Client: A target histidine stands out in this site, hydrogen-bonded to a binder tyrosine among largely nonpolar neighbours. The target is a bacterial heme NO-binding domain-containing protein: MKGVVFTEFLEMVDDKFSPEIAERIIDNADLASNGAYTAVGTYDHTELVKLVVNLAAETGAEVPDLVRTFGEHFFHRLVAIYPHFVNDDQDVFAFLESVENYIHIEVRKLYPDADLPSVKTERPGDGQLVVTYESKRCLADAAHGLILGCLDHFKVKDKVSIDRQDESEGKGSRVRFNLSKAA

The starting minibinder has 72 residues: QRNRKTFLEVVQESEDLRKQFVKIMEESEGLPLKQVMARVRKWVRENMEEPDEEDVEDLMRYEFMVDTYQSF

In silico complex, binder last:
């Protein structure tokens, strides 16, 4: 997992909670990195899990809710950092349909052997989109947050409902997100 | 100017330049961001006639997007 994910998470903790909480979750996690992340460094994804578990303990929030909040924060960060990622003139469902093909091409150009998440889409009916997240990293709650941040960016968060079905026995490694435009 | 490709676009379309960029990033593993950007800036100056800081920032933003997707 790239260090930019950790630096963004800790920055979110600073802003939404406090620097003191960010320091304590690091100190109590027994991290191999000691919380000294560089944006271009590579770290074990289990360090993020430890930080989120400690944040849940510090705040009384549930782990799934914190991971979803982080995903939503991260989508807005992606757009702020890399504005070419999103075309604002596009329909939100068309954008979500383009994500896997666009990103897989670009990532594979740099890293041909990358183990990438699957973000497949299908249209079961008018005003409906199904987004299926599949990855061994089990970050479906982050994917949920990323979709919410996307809906918020396109100003349709109150006009699109999300229902989810975990197809991995609660593991979060294969989850269907059923998006429906409200009548 | 409207037909002029950005340096990021040139890199995205050139297998050789992409391999060079990846090598810089791999050799920069664990370095401070400031030092990584200095290496990328030097490389941009060596491969472009009229480089500016936006060319460096475009490459770093592109790598951010790629790294993010690989992490989830």
């Amino acid at each position: 997992m790239k260090g930019v994910v950790f630096t963004e998470f800790l920055e979110m903790v600073d802003d939404k909670f406090s620097p003191e909480i960010a320091e304590r979750i690091i100190d109590n996690a027994d991290l191999a990195s000691n919380g000294a992340y560089t944006a271009v460094g590579t770290y074990d994804h289990t360090e993020l899990v430890k930080l989120v578990v400690n944040l849940a303990a510090e705040t009384g929030a549930e782990v799934p809710d914190l991971v979803r909040t982080f995903g939503e924060h991260f989508f807005h960060r992606l757009v702020a950092i890399y504005p070419h990622f999103v075309n604002d003139d596009q329909d939100v469902f068309a954008f979500l349909e383009s994500v896997e093909n666009y990103i897989h091409i670009e990532v594979r150009k740099l890293y041909p052997d990358a183990d990438l998440p699957s973000v497949k889409t299908e249209r079961p009916g008018d005003g409906q989109l199904v987004v299926t997240y599949e990855s061994k990293r089990c970050l479906a709650d982050a994917a949920h947050g990323l979709i919410l941040g996307c809906l918020d960016h396109f100003k349709v968060k109150d006009k699109v409902s999300i229902d989810r079905q975990d197809e991995s026995e609660g593991k979060g490694s294969r989850v269907r997100f059923n998006l429906s435009k409200a009548a | 100017q409207r037909n002029r490709k950005t340096f990021l676009e040139v890199v995205q379309e050139s297998e050789d330049l992409r391999k060079q960029f990846v090598k810089i990033m791999e050799e920069s593993e664990g370095l401070p961001l400031k030092q990584v950007m200095a290496r990328v800036r030097k490389w941009v100056r060596e491969n472009m006639e009229e480089p500016d800081e936006e060319d460096v920032e475009d490459l770093m933003r592109y790598e951010f997007m790629v790294d993010t997707y690989q992490s989830f």

Consultant: Every structure and binding effect we discuss is computed, not measured. Each candidate makes substitutions in the parent, the best binder so far.

Client: Binder Val66 rests against target Val107, Leu110 and Tyr111, and binder Phe72 against target Phe74, Leu139 and Ala142. How do p.Val66Trp and p.Phe72Leu alter recognition?

Consultant: Predicted recognition worsens sharply. No reliable binding arrangement emerges, so the parent stays. Tryptophan may be too bulky, or leucine too small, but their effects cannot be separated.

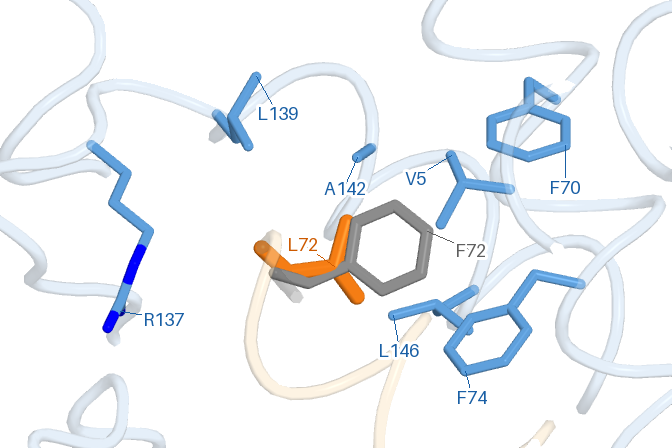
Binder p.Phe72Leu near target Phe74, Leu139 and Ala142, with the old side chain gray, the new orange and target residues blue. The close-ups each come from a single predicted structure, whose polar contacts are dashed; the discussion ignores those that don't recur across predictions.

Client: Binder Phe64 touches target Val4, Phe74, Leu78 and Ile81, while binder Asp67 meets target Lys2. Do p.Phe64Tyr and p.Asp67Leu weaken the interaction?

Consultant: No, the modelled interaction is essentially unaffected, and neither is kept. Tyrosine loses target Phe74 but hydrogen-bonds to Glu8, and leucine adds target Val40. Gains and losses may balance.

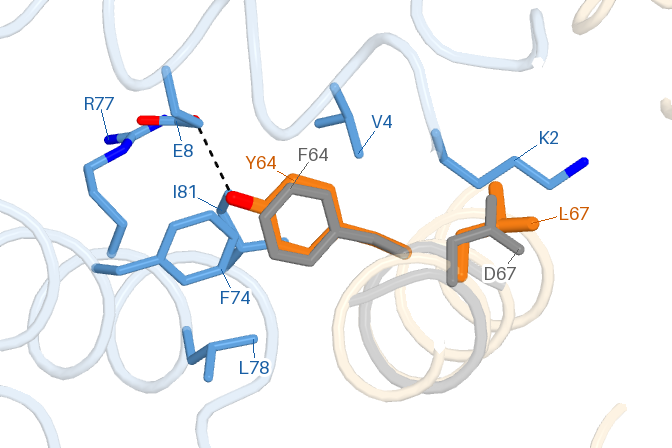
Binder p.Phe64Tyr and p.Asp67Leu with target Lys2, Val4, Glu8 and Leu78.

Client: At the same two phenylalanines, what is your best estimate for p.Phe64Arg with p.Phe72His?

Consultant: Binding weakens greatly, by this estimate, and the binder cannot be placed with confidence. Polar replacements probably suit these greasy surfaces poorly, though either could be responsible.

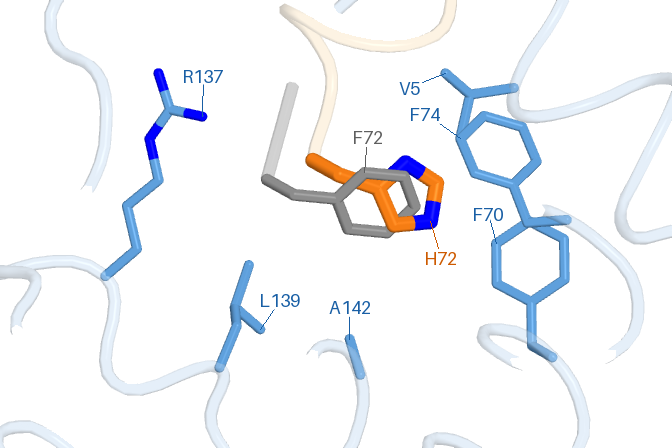
Binder p.Phe72His with target Phe70, Phe74 and Leu139.

Client: Binder Val36 touches target Val40, and binder Arg61 touches target Ile81 and Tyr82. Do p.Val36Tyr and p.Arg61Tyr enhance binding?

Consultant: No, predicted binding is about the same, and the parent stays. The tyrosines retain target Val40 and Tyr82. Binder Gln12 gains contacts, perhaps offsetting polar links lost by binder Glu29 and Glu63.

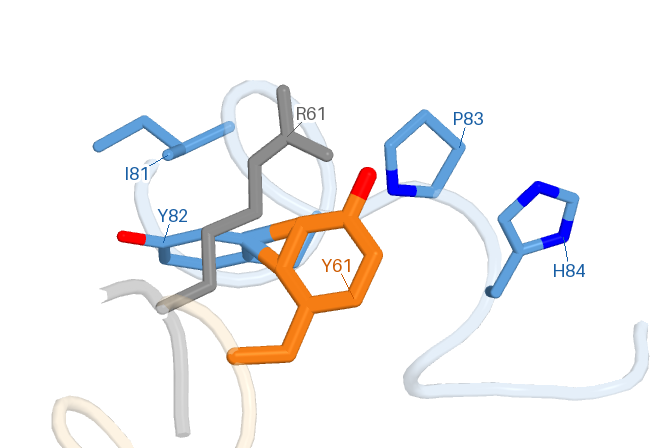
Binder p.Arg61Tyr with target Ile81 and Tyr82.

Client: In the binder's fourth helix, Met65 meets target Tyr82 and Phe85, and Gln70 meets target Val107, Ala114 and Leu116. Hypothetically, would p.Met65Leu with p.Gln70Arg make binding worse or better?

Consultant: Better, by prediction, and this becomes the parent. Leucine keeps both aromatic partners. Arginine lies against target Val107 and Tyr111 and retains a backbone hydrogen bond to Arg137, though it approaches the like-charged Lys2. Leucine's lower flexibility or arginine's packing might explain the gain.

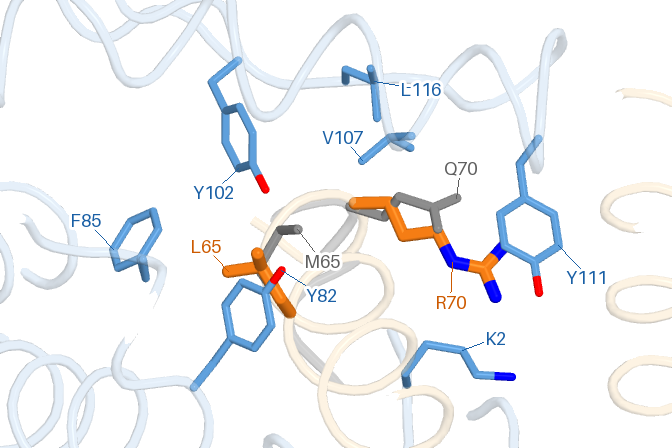
Binder p.Met65Leu and p.Gln70Arg with target Lys2, Tyr82, Phe85 and Tyr111.

Client: Gly30, in a binder loop, grazes target Thr38, Val40 and Gly41. How does p.Gly30Asp affect the thermodynamic favourability of binding?

Consultant: Computed favourability goes up, and the substitution carries forward. Aspartate only brushes target Thr38, but neighbouring binder Glu29 gains a backbone hydrogen bond to that threonine. Replacing flexible glycine may steady the loop.

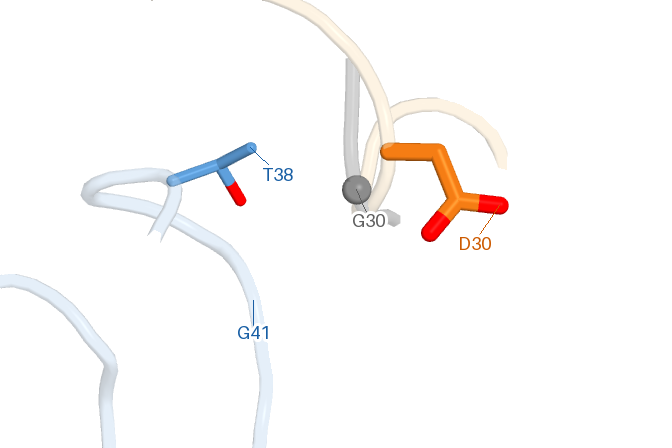
Binder p.Gly30Asp with target Thr38 and Gly41.

Client: Binder Asp67 still sits against target Lys2. How does p.Asp67Gln alter recognition?

Consultant: Predicted recognition worsens, so aspartate stays. Glutamine keeps target Lys2 and adds a hydrogen bond to Tyr111, so the contacts do not explain the decline. Lost charge is an incomplete answer, since the earlier candidate with leucine here holds level.

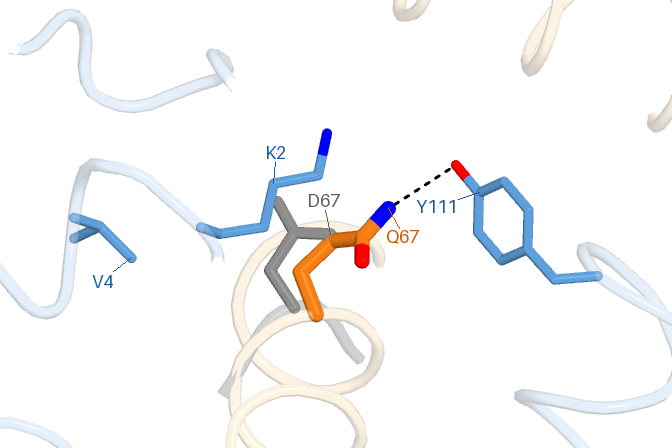
Binder p.Asp67Gln with target Lys2, Val4 and Tyr111.

Client: Binder Glu29 forms a salt bridge with target Lys2, touches Gly41 and hydrogen-bonds to Thr38 and Thr42. Does p.Glu29Ala weaken the interaction?

Consultant: Yes, it weakens the modelled interaction and is dropped. Alanine retains only the backbone bond to target Thr38, suggesting that glutamate's reach and charge help secure this loop.

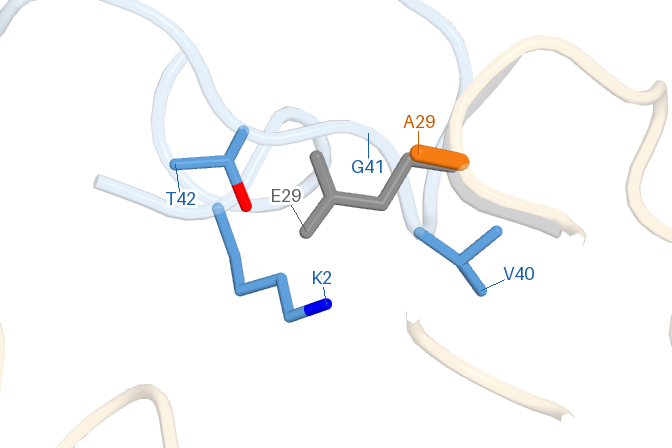
Binder p.Glu29Ala with target Lys2, Gly41 and Thr42.

Client: Binder Glu63 hydrogen-bonds to target Tyr111, and binder Thr68 touches target Phe74 and Leu78. Could you estimate whether p.Glu63Ile with p.Thr68Ala strengthens, weakens or preserves binding?

Consultant: It strengthens binding, by this estimate, giving a new parent. Isoleucine merely skims target Leu110 and Tyr111, while alanine keeps target Phe74. Binder Gln12 and Met25 gain contacts with target Lys109 and Val40, respectively. Alanine may favour the helix and spare a hydroxyl from nonpolar surroundings, but neither substitution is tested alone.

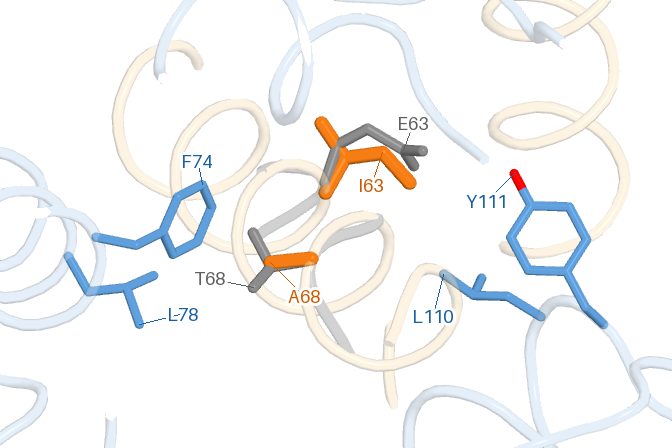
Binder p.Glu63Ile and p.Thr68Ala with target Phe74, Leu78, Leu110 and Tyr111.

Client: Val22, in the binder's second helix, touches target Leu110 and Tyr111, and binder Glu29 still has its salt bridge. Do p.Val22Phe and p.Glu29Asn enhance binding?

Consultant: No, they greatly reduce predicted binding. Phenylalanine loses target Leu110. Asparagine makes backbone bonds to target Thr38 and Gly41 but loses Lys2 and Thr42. That loss echoes the alanine candidate, although the bulky ring may also contribute.

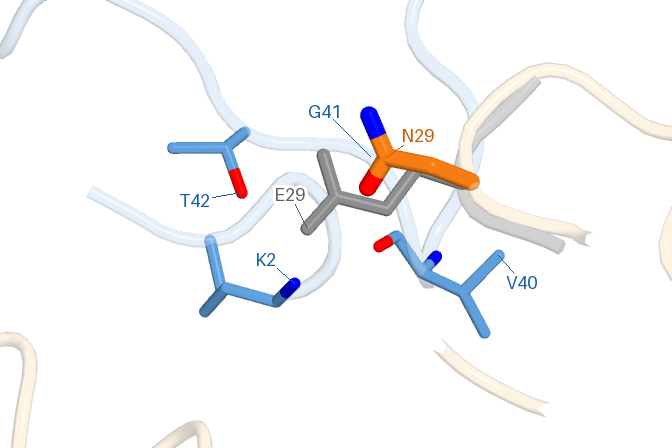
Binder p.Glu29Asn with target Lys2, Gly41 and Thr42.

Client: Binder Ser71 touches target Met1 and hydrogen-bonds to the Lys2 backbone. Would p.Ser71Trp make binding worse or better?

Consultant: Worse, by prediction. Tryptophan reaches target Val5, Leu48, Phe70, Phe74 and Leu139, but gives up the hydrogen bond, and binder Phe72 loses target Phe70. The extra packing may come at the price of disturbing that neighbour.

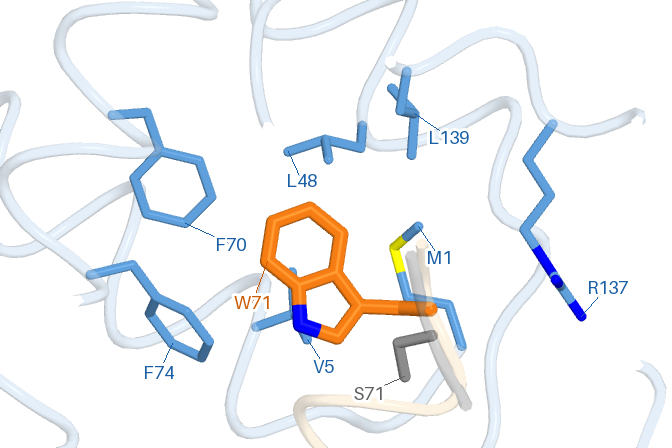
Binder p.Ser71Trp with target Met1, Val5, Phe70 and Phe74.

Client: Glu15, in the binder's second helix, has no lasting target contact. How does p.Glu15Pro affect the favourability of binding?

Consultant: Computed favourability is essentially unaffected, and the parent stays. Proline makes no lasting contact either, which may explain the tolerance despite its tendency to disrupt helices.

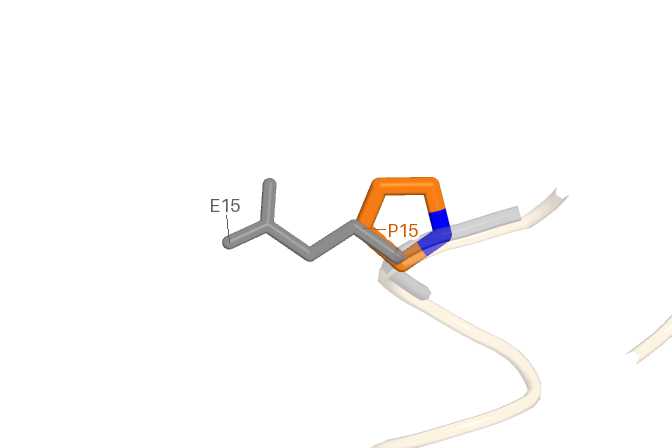
Binder p.Glu15Pro, with no target residue close enough to draw.

Client: Binder Glu26 grazes target Tyr111. Binder Tyr69 nestles among target Ile103, His104, Val107, Leu116 and Pro117, hydrogen-bonding to the histidine and the proline's backbone. How do p.Glu26Lys and p.Tyr69Phe alter recognition?

Consultant: Predicted recognition worsens. Lysine finds no steady partner, while phenylalanine keeps target Ile103 and shifts towards Phe85 and Tyr102. The missing hydroxyl plausibly positions the ring, though the charge reversal could also matter.

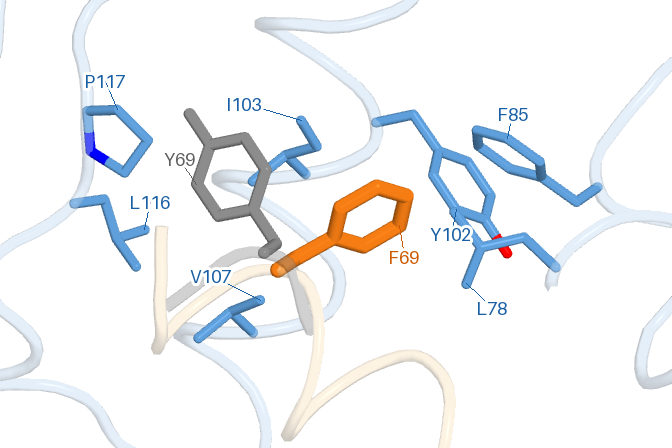
Binder p.Tyr69Phe with target Phe85, Tyr102, Ile103 and Pro117.

Client: Asp55, in the binder's fourth helix, has no regular target partner. Does p.Asp55Glu weaken the interaction?

Consultant: No, the modelled interaction is essentially unaffected, and aspartate stays. Glutamate also lacks a partner and preserves the charge, so presumably little changes.

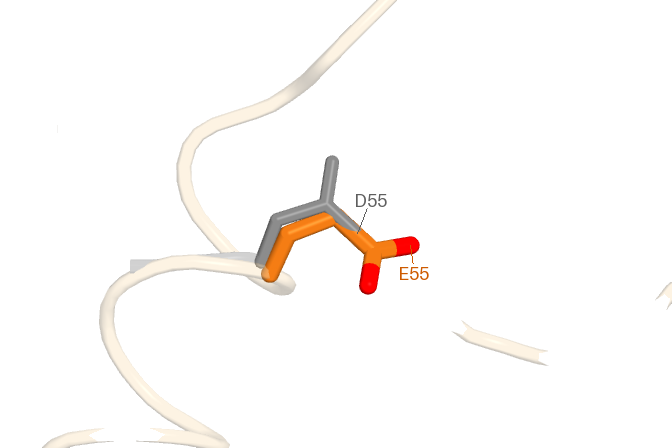
Binder p.Asp55Glu, with no target residue near enough to show.

Client: Binder Val66 still lies against target Val107, Leu110 and Tyr111. What is your estimate for p.Val66Glu?

Consultant: Binding weakens greatly, by this estimate. Glutamate hydrogen-bonds to target Tyr102 and the Val107 backbone but loses Tyr111. Those bonds probably cannot repay the cost of placing a charge on a hydrophobic patch.

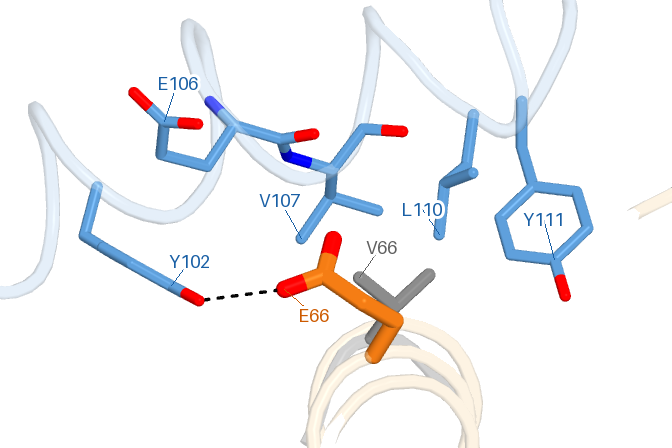
Binder p.Val66Glu with target Tyr102, Val107, Leu110 and Tyr111.

Client: Which design comes out best overall?

Consultant: The one carrying p.Gly30Asp, p.Glu63Ile, p.Met65Leu, p.Thr68Ala and p.Gln70Arg. It is predicted to bind far better than the start, with a confidently modelled interface: QRNRKTFLEVVQESEDLRKQFVKIMEESEDLPLKQVMARVRKWVRENMEEPDEEDVEDLMRYIFLVDAYRSF

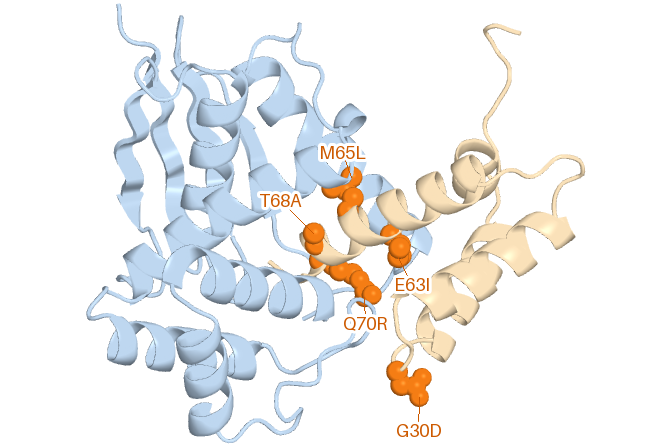
The final complex, with the target pale blue, the binder pale orange and side chains that differ from the start as orange spheres.

Client: What does this target want from a binder?

Consultant: The predictions favour a largely hydrophobic face along the binder's fourth helix and tail. That means an aromatic ring at 64 against target Leu78 and Ile81, compact nonpolar Val66 against target Val107 and Leu110, and Phe72 beside target Phe74 and Leu139, with its backbone bonded to target Tyr133 and Ser135. Binder Leu65 with Arg70, and Ile63 with Ala68, are supported only as pairs.

They also favour well-placed polar groups on the binder: Tyr69 reaching target His104, small Ser71 at the target Lys2 backbone, and Glu29 pairing with that lysine's charge, with Asp30 next in the loop. They argue against burying charge at binder position 66, glutamine at 67, tryptophan at 71, shortening Glu29, or making both 64 and 72 polar. Extra contacts alone do not ensure better predicted binding.